Improving a nanobody against RNA polymerase subunit Rpo5

The target, DNA-directed RNA polymerase subunit Rpo5: MKREILKHQLVPEHVILNESEAKRVLKELDAHPEQLPKIKTTDPVAKAIGAKRGDIVKIIRKSPTAEEFVTYRLVQD

The starting nanobody: QLQLVESGGGLVQAGGSMRLSCAASRNIEGYNLGWHRQAPGKQRELVAKILDYPPNYADSVKGRFTISRDNTKNTVYLQMNSLKVEDTAVYYCAAVDGDTLKRYWGQGTQVTVSS

The site on Rpo5 includes a helix carrying Arg24, Val25, Glu28 and Leu29, the following stretch from Asp30 to Pro37, and strand residues from Phe69 to Arg73. At the start, the nanobody's CDR1 and CDR3 loops touch both helix and strand, while CDR2 lies along Leu29 to Pro37.

Numbering is sequential along each chain and follows no antibody scheme. Each round makes substitutions in the working design, the best nanobody so far. All structures and binding effects here are computed, and none is measured.

Q: What do K49L and D52L, two leucines in CDR2, do to the starting design?

A: The pair ranks worse and is dropped. Binder Lys49 hydrogen-bonds to target Gln35 and the Asp30 backbone, while binder Asp52 rests against target Pro37. A leucine side chain cannot make those bonds, which may explain the loss, but the variant cannot be placed reliably.

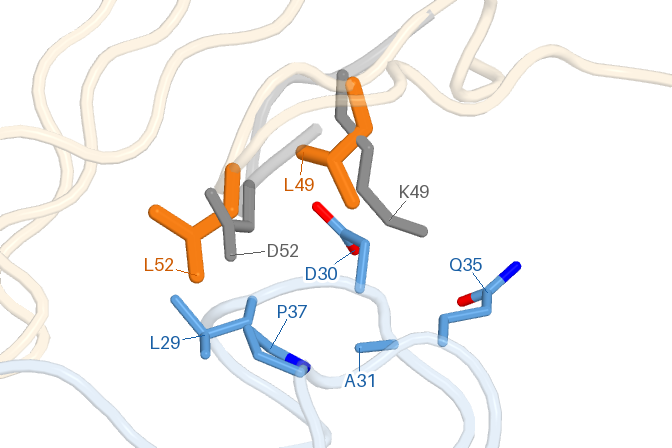
K49L and D52L on the earlier pose near target Asp30, Gln35 and Pro37, with old side chains gray, new ones orange and target residues blue. The close-ups each come from a single predicted structure, whose polar contacts are dashed; only those that persist from model to model count as bonds in the text.

Q: What if D52L comes with V96N in CDR3?

A: This scores far below the starting design. Binder Val96 lies against target Leu29, a hydrophobic contact that polar asparagine probably suits poorly. The new contacts are uncertain, however, and either substitution could be responsible.

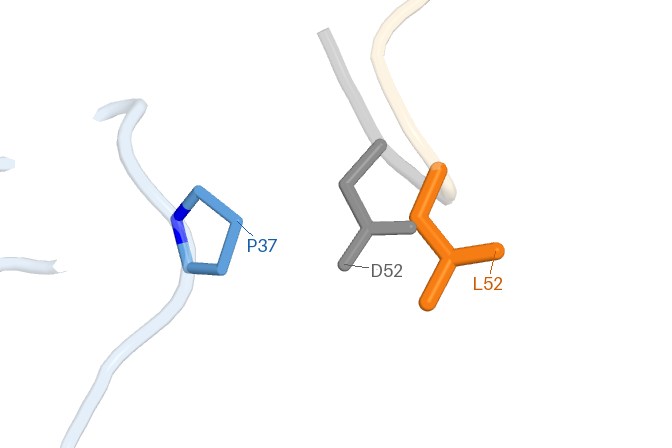
D52L on the earlier pose, beside target Pro37.

Q: How does R103H in CDR3 fare?

A: It is predicted to be harmless, but brings no gain, so arginine stays. Binder Arg103 hydrogen-bonds to the backbone of target Glu28 and forms a salt bridge with Asp30. Histidine loses the bridge but keeps the backbone bond and adds contact with Glu28, suggesting that the charge is replaceable.

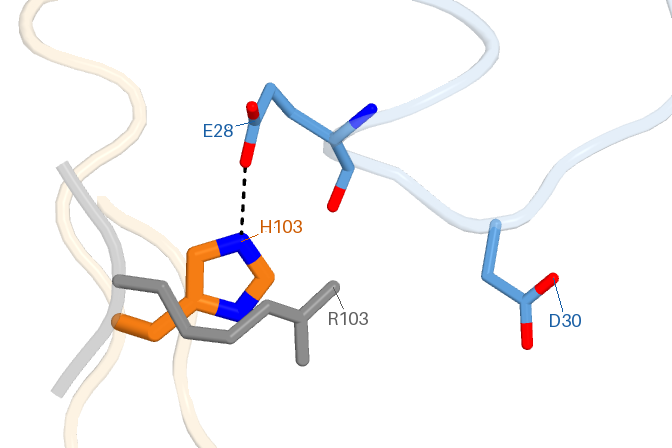
R103H beside target Glu28 and Asp30.

Q: What follows from N56Q with L101K?

A: Predicted affinity falls sharply. Binder Asn56 touches target Gln35, and binder Leu101 nestles against Arg24, Val25 and Glu28 of the target helix. Lysine may bring a charge where a nonpolar group fits better, though no dependable model of the variant shows this.

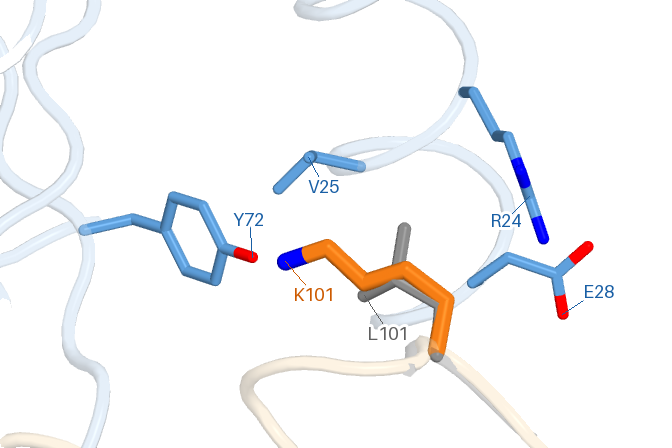
L101K on the earlier pose, near target Arg24, Val25 and Glu28.

Q: And N32Y in CDR1 with D99E in CDR3?

A: The pair ranks better and enters the working design. Binder Tyr32 keeps asparagine's contact with target Leu29 and also reaches Tyr72, lying against it and hydrogen-bonding to its backbone. Binder Glu99 stays on target Val70, near the like-charged Glu68, but loses aspartate's salt bridge to Lys58. The tyrosine, spanning helix and strand, looks the likelier contributor.

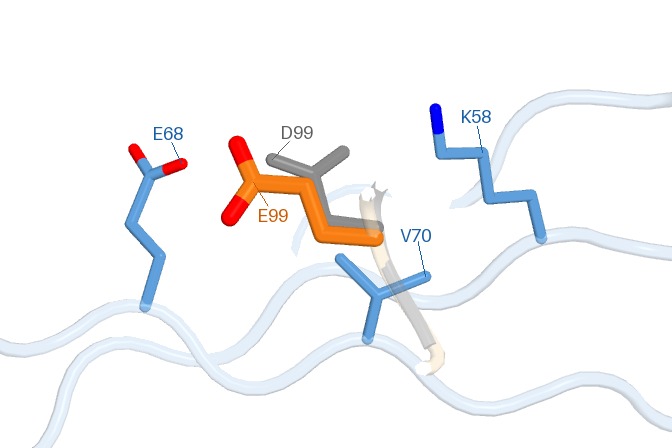
D99E among target Lys58, Glu68 and Val70.

Q: How do E29L and L101W compare with that design?

A: They rank far worse. Binder Glu29 contacts target Phe69, and binder Leu101 sits on the target helix. Tryptophan may be too bulky there, but the variant's placement is uncertain and the two effects cannot be separated.

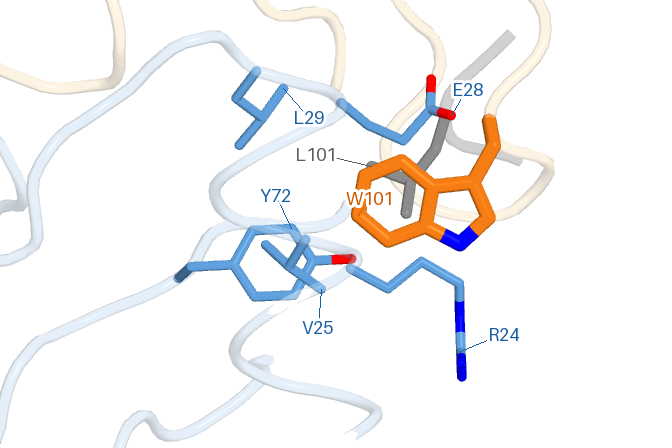
L101W near target Arg24, Val25, Glu28 and Tyr72.

Q: What about L51F and P54V in CDR2?

A: Together they are predicted to be helpful, and both are kept. Binder Leu51 touches target Leu29, Ala31 and Gln35. Phenylalanine gives up Leu29 but adds Leu36 and Pro37, so its broad ring may cover this stretch better. Binder Val54 only grazes target Gln35, where proline has no lasting contact.

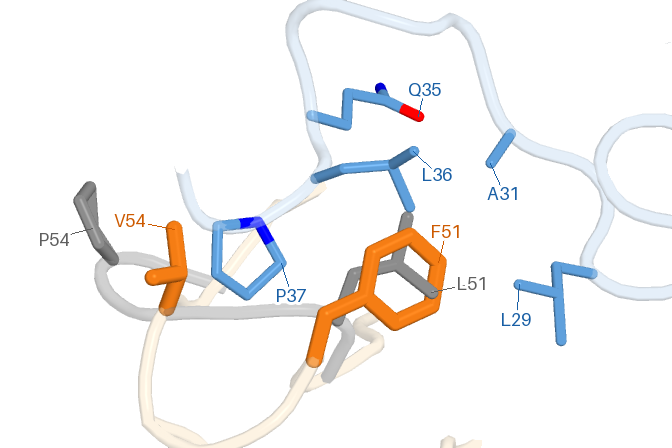
L51F and P54V along target Ala31, Gln35, Leu36 and Pro37.

Q: What happens when E99D restores the original aspartate?

A: The ranking is about the same, and binder Glu99 stays. Either acid rests on target Val70. This suggests that N32Y supplies the gain in the round it shares with D99E.

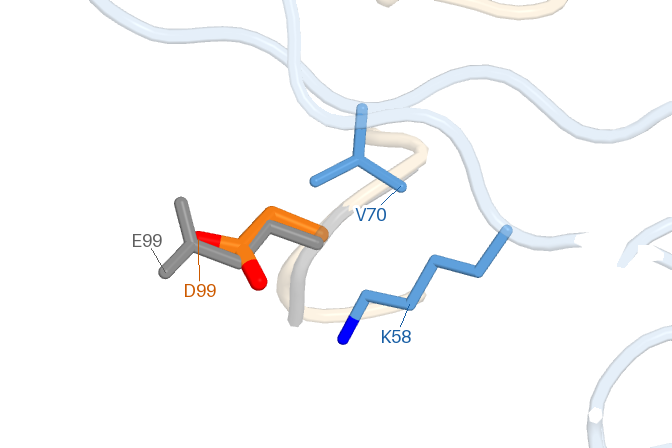
E99D near target Lys58 and Val70.

Q: What do the neighbouring substitutions T100R and L101I do?

A: The variant is predicted to bind much more weakly. Binder position 100 only brushes target Arg24 with either side chain. Binder Ile101 keeps leucine's helix contacts and adds target Tyr72, and binder Arg26 gains a salt bridge to target Glu67. These contacts do not explain the loss.

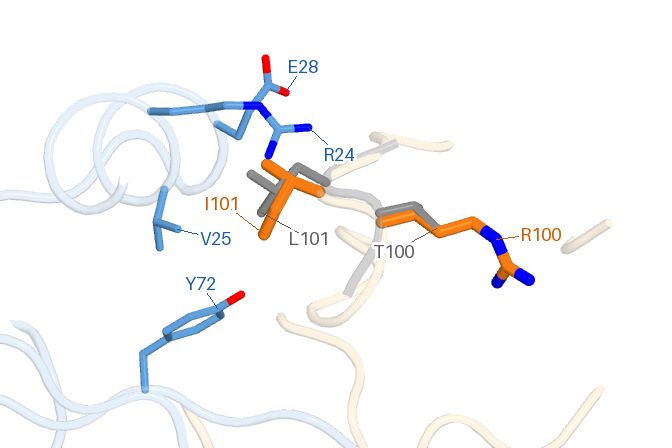
T100R and L101I beside target Arg24, Val25, Glu28 and Tyr72.

Q: Where does Y32L with G98S land?

A: It scores far below the working design. Binder Leu32 still touches target Leu29 but loses tyrosine's packing and hydrogen bond with Tyr72. Binder Ser98 retains glycine's backbone bond to target Tyr72 and adds contact with it and Val70. Losing the tyrosine is the more visible cost, although serine may also crowd the strand.

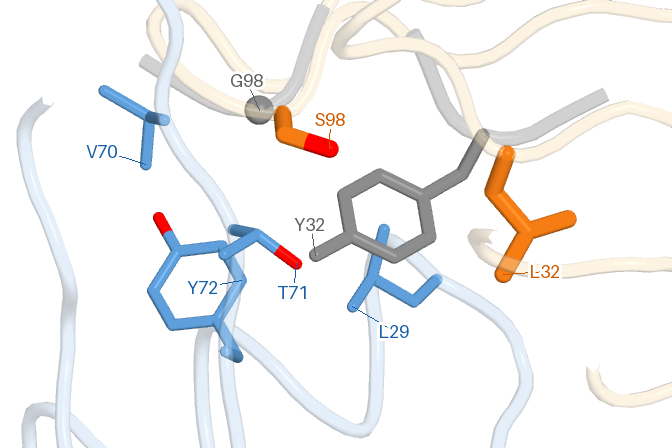
Y32L and G98S near target Leu29, Val70 and Tyr72.

Q: What comes of F51V with D52E?

A: Predicted affinity falls, and the pair is set aside. Of phenylalanine's target partners, binder Val51 keeps only Leu36. Binder Glu52, meanwhile, stays on target Pro37, reaches Thr71 and forms a salt bridge with Arg73. The two substitutions may be pulling in opposite directions.

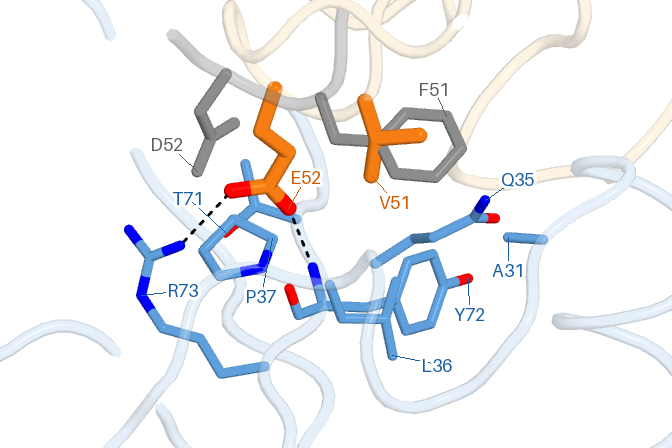
F51V and D52E among target Leu36, Pro37, Thr71 and Arg73.

Q: How does R103N fare alone?

A: It is predicted to be very harmful. Binder Arg103 hydrogen-bonds to the backbone of target Glu28, as histidine also can. Asparagine may be too short to do so, though without a trustworthy pose this remains an inference.

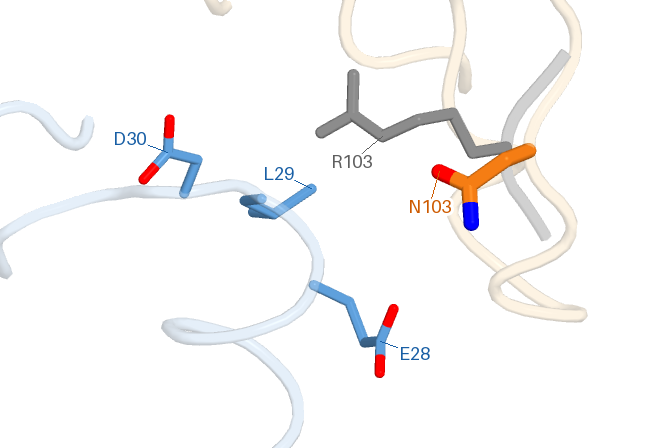
R103N on the earlier pose, near target Glu28, Leu29 and Asp30.

Q: And E29Y with L101Q?

A: The variant ranks far worse. It alters the binder's contacts with target Phe69 and the helix, and its new arrangement is unclear. Lysine, tryptophan, isoleucine and glutamine at binder position 101 all accompany large losses, which points to a preference for leucine, although each comes with a second substitution.

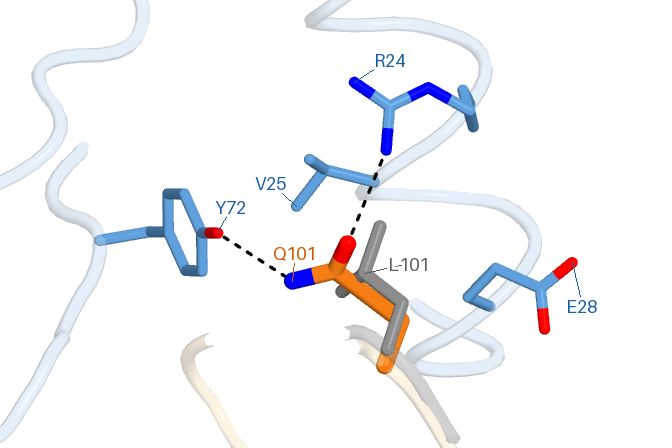
L101Q near target Arg24, Val25 and Glu28.

Q: What does D52E do by itself?

A: This variant is predicted to bind more tightly and becomes the working design. Binder Asp52 touches only target Pro37. Glutamate, one methylene longer, also hydrogen-bonds to target Thr71 and forms a salt bridge with Arg73, while binder Tyr53 settles against Pro37. The earlier loss with F51V and D52E therefore traces to the valine.

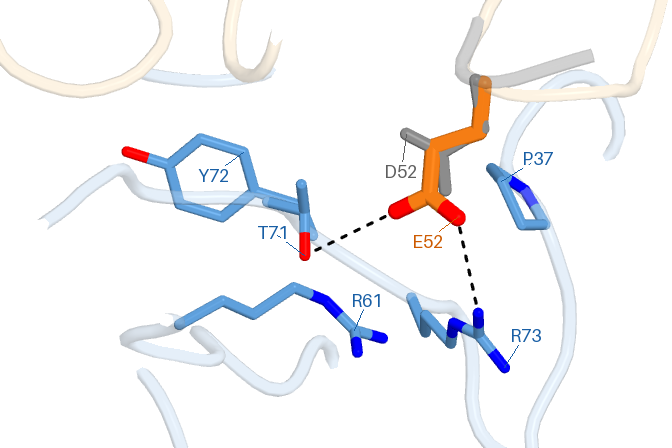
D52E beside target Pro37, Thr71 and Arg73.

Q: What is the effect of N27Y in CDR1?

A: Predicted affinity is essentially unchanged, so asparagine stays. Binder Asn27 skims target Ser63 and Glu67, whereas tyrosine rests against Ser63. Added contact at this edge of the site seems to count for little.

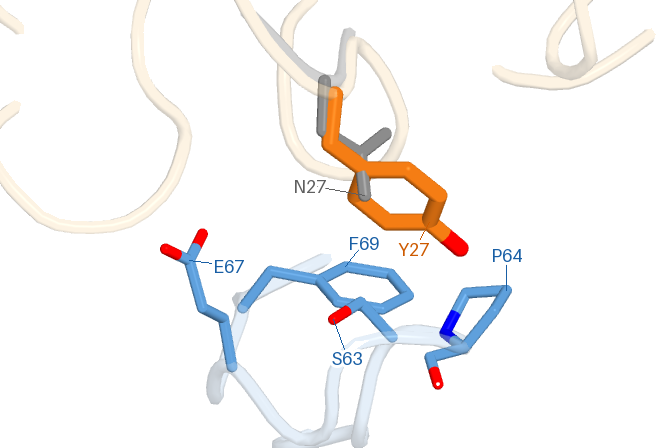
N27Y near target Ser63, Pro64 and Glu67.

Q: What about E52N?

A: It scores far below the working design. Binder Asn52 only grazes target Pro37, Thr71 and Arg73, without glutamate's hydrogen bond or salt bridge, and binder Tyr53 loses its contact with Pro37. A shorter, neutral side chain apparently cannot hold the strand, and a regained salt bridge from binder Arg103 to target Asp30 does not compensate.

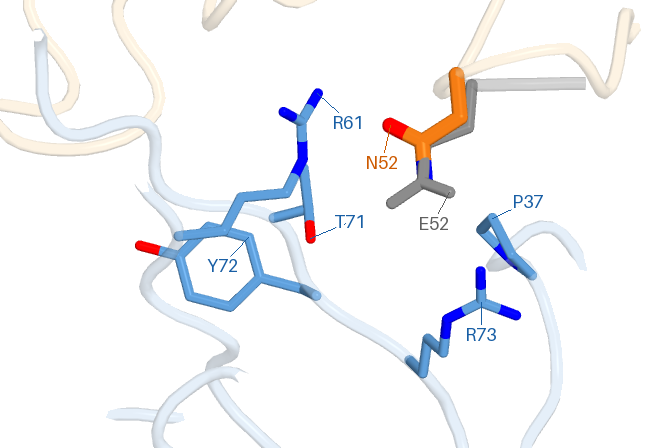
E52N beside target Pro37, Thr71 and Arg73.

Q: How do E52Q and G98V fare together?

A: Predicted affinity falls steeply. Binder Gln52 has glutamate's length without its charge, and makes only glancing contact with target Pro37, Thr71 and Arg73. Binder Val98 touches target Val70 and Tyr72 but lacks glycine's backbone bond, and binder Tyr32, Tyr53 and Leu101 all lose some packing. Both the missing charge and the added bulk may contribute.

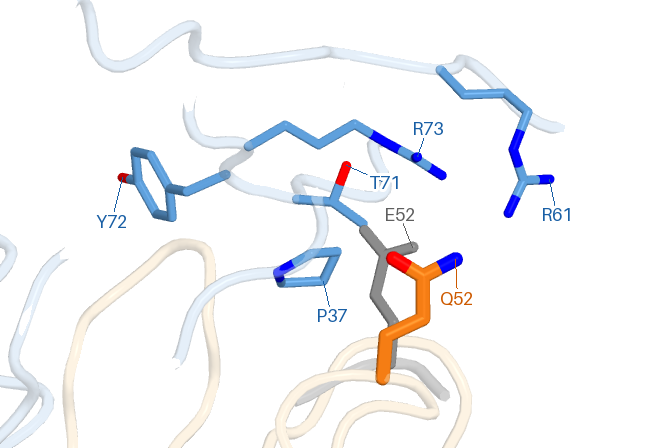
E52Q beside target Pro37, Thr71 and Arg73.

The best design carries N32Y, L51F, D52E, P54V and D99E. It ranks far better than the start, and its interface is predicted with moderate confidence.

Its sequence: QLQLVESGGGLVQAGGSMRLSCAASRNIEGYYLGWHRQAPGKQRELVAKIFEYVPNYADSVKGRFTISRDNTKNTVYLQMNSLKVEDTAVYYCAAVDGETLKRYWGQGTQVTVSS

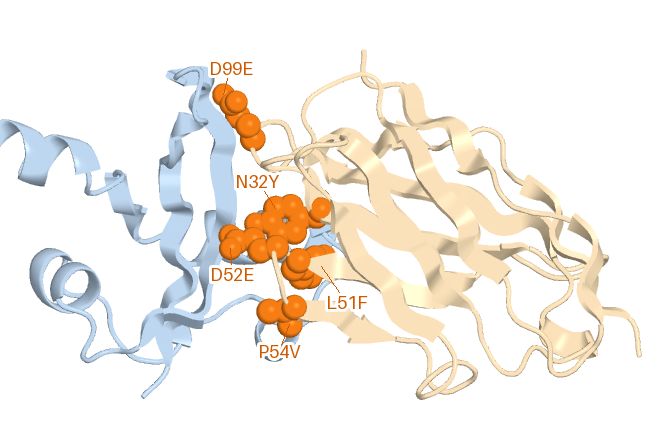
The final complex, with the target pale blue, the binder pale orange and side chains that differ from the start as orange spheres.

The predictions favor a binder that grips Rpo5's strand as well as its helix and the stretch after it. The clearest preference is for glutamate at binder position 52, with the reach and charge to engage target Thr71 and Arg73. Aromatic rings are favored at binder position 51, over target Ala31, Gln35 and Leu36, and at binder position 32, where tyrosine spans target Leu29 and Tyr72.

In CDR3, they favor arginine or histidine at 103 to bond with the target Glu28 backbone, and accept either acid at 99. On the weaker evidence of paired substitutions, they also favor keeping binder Leu101 and Val96 against the helix, Gly98 against the strand, and Lys49 for its hydrogen bonds. They argue against shrinking binder positions 32 or 51, removing the charge at 52, or placing asparagine at 103.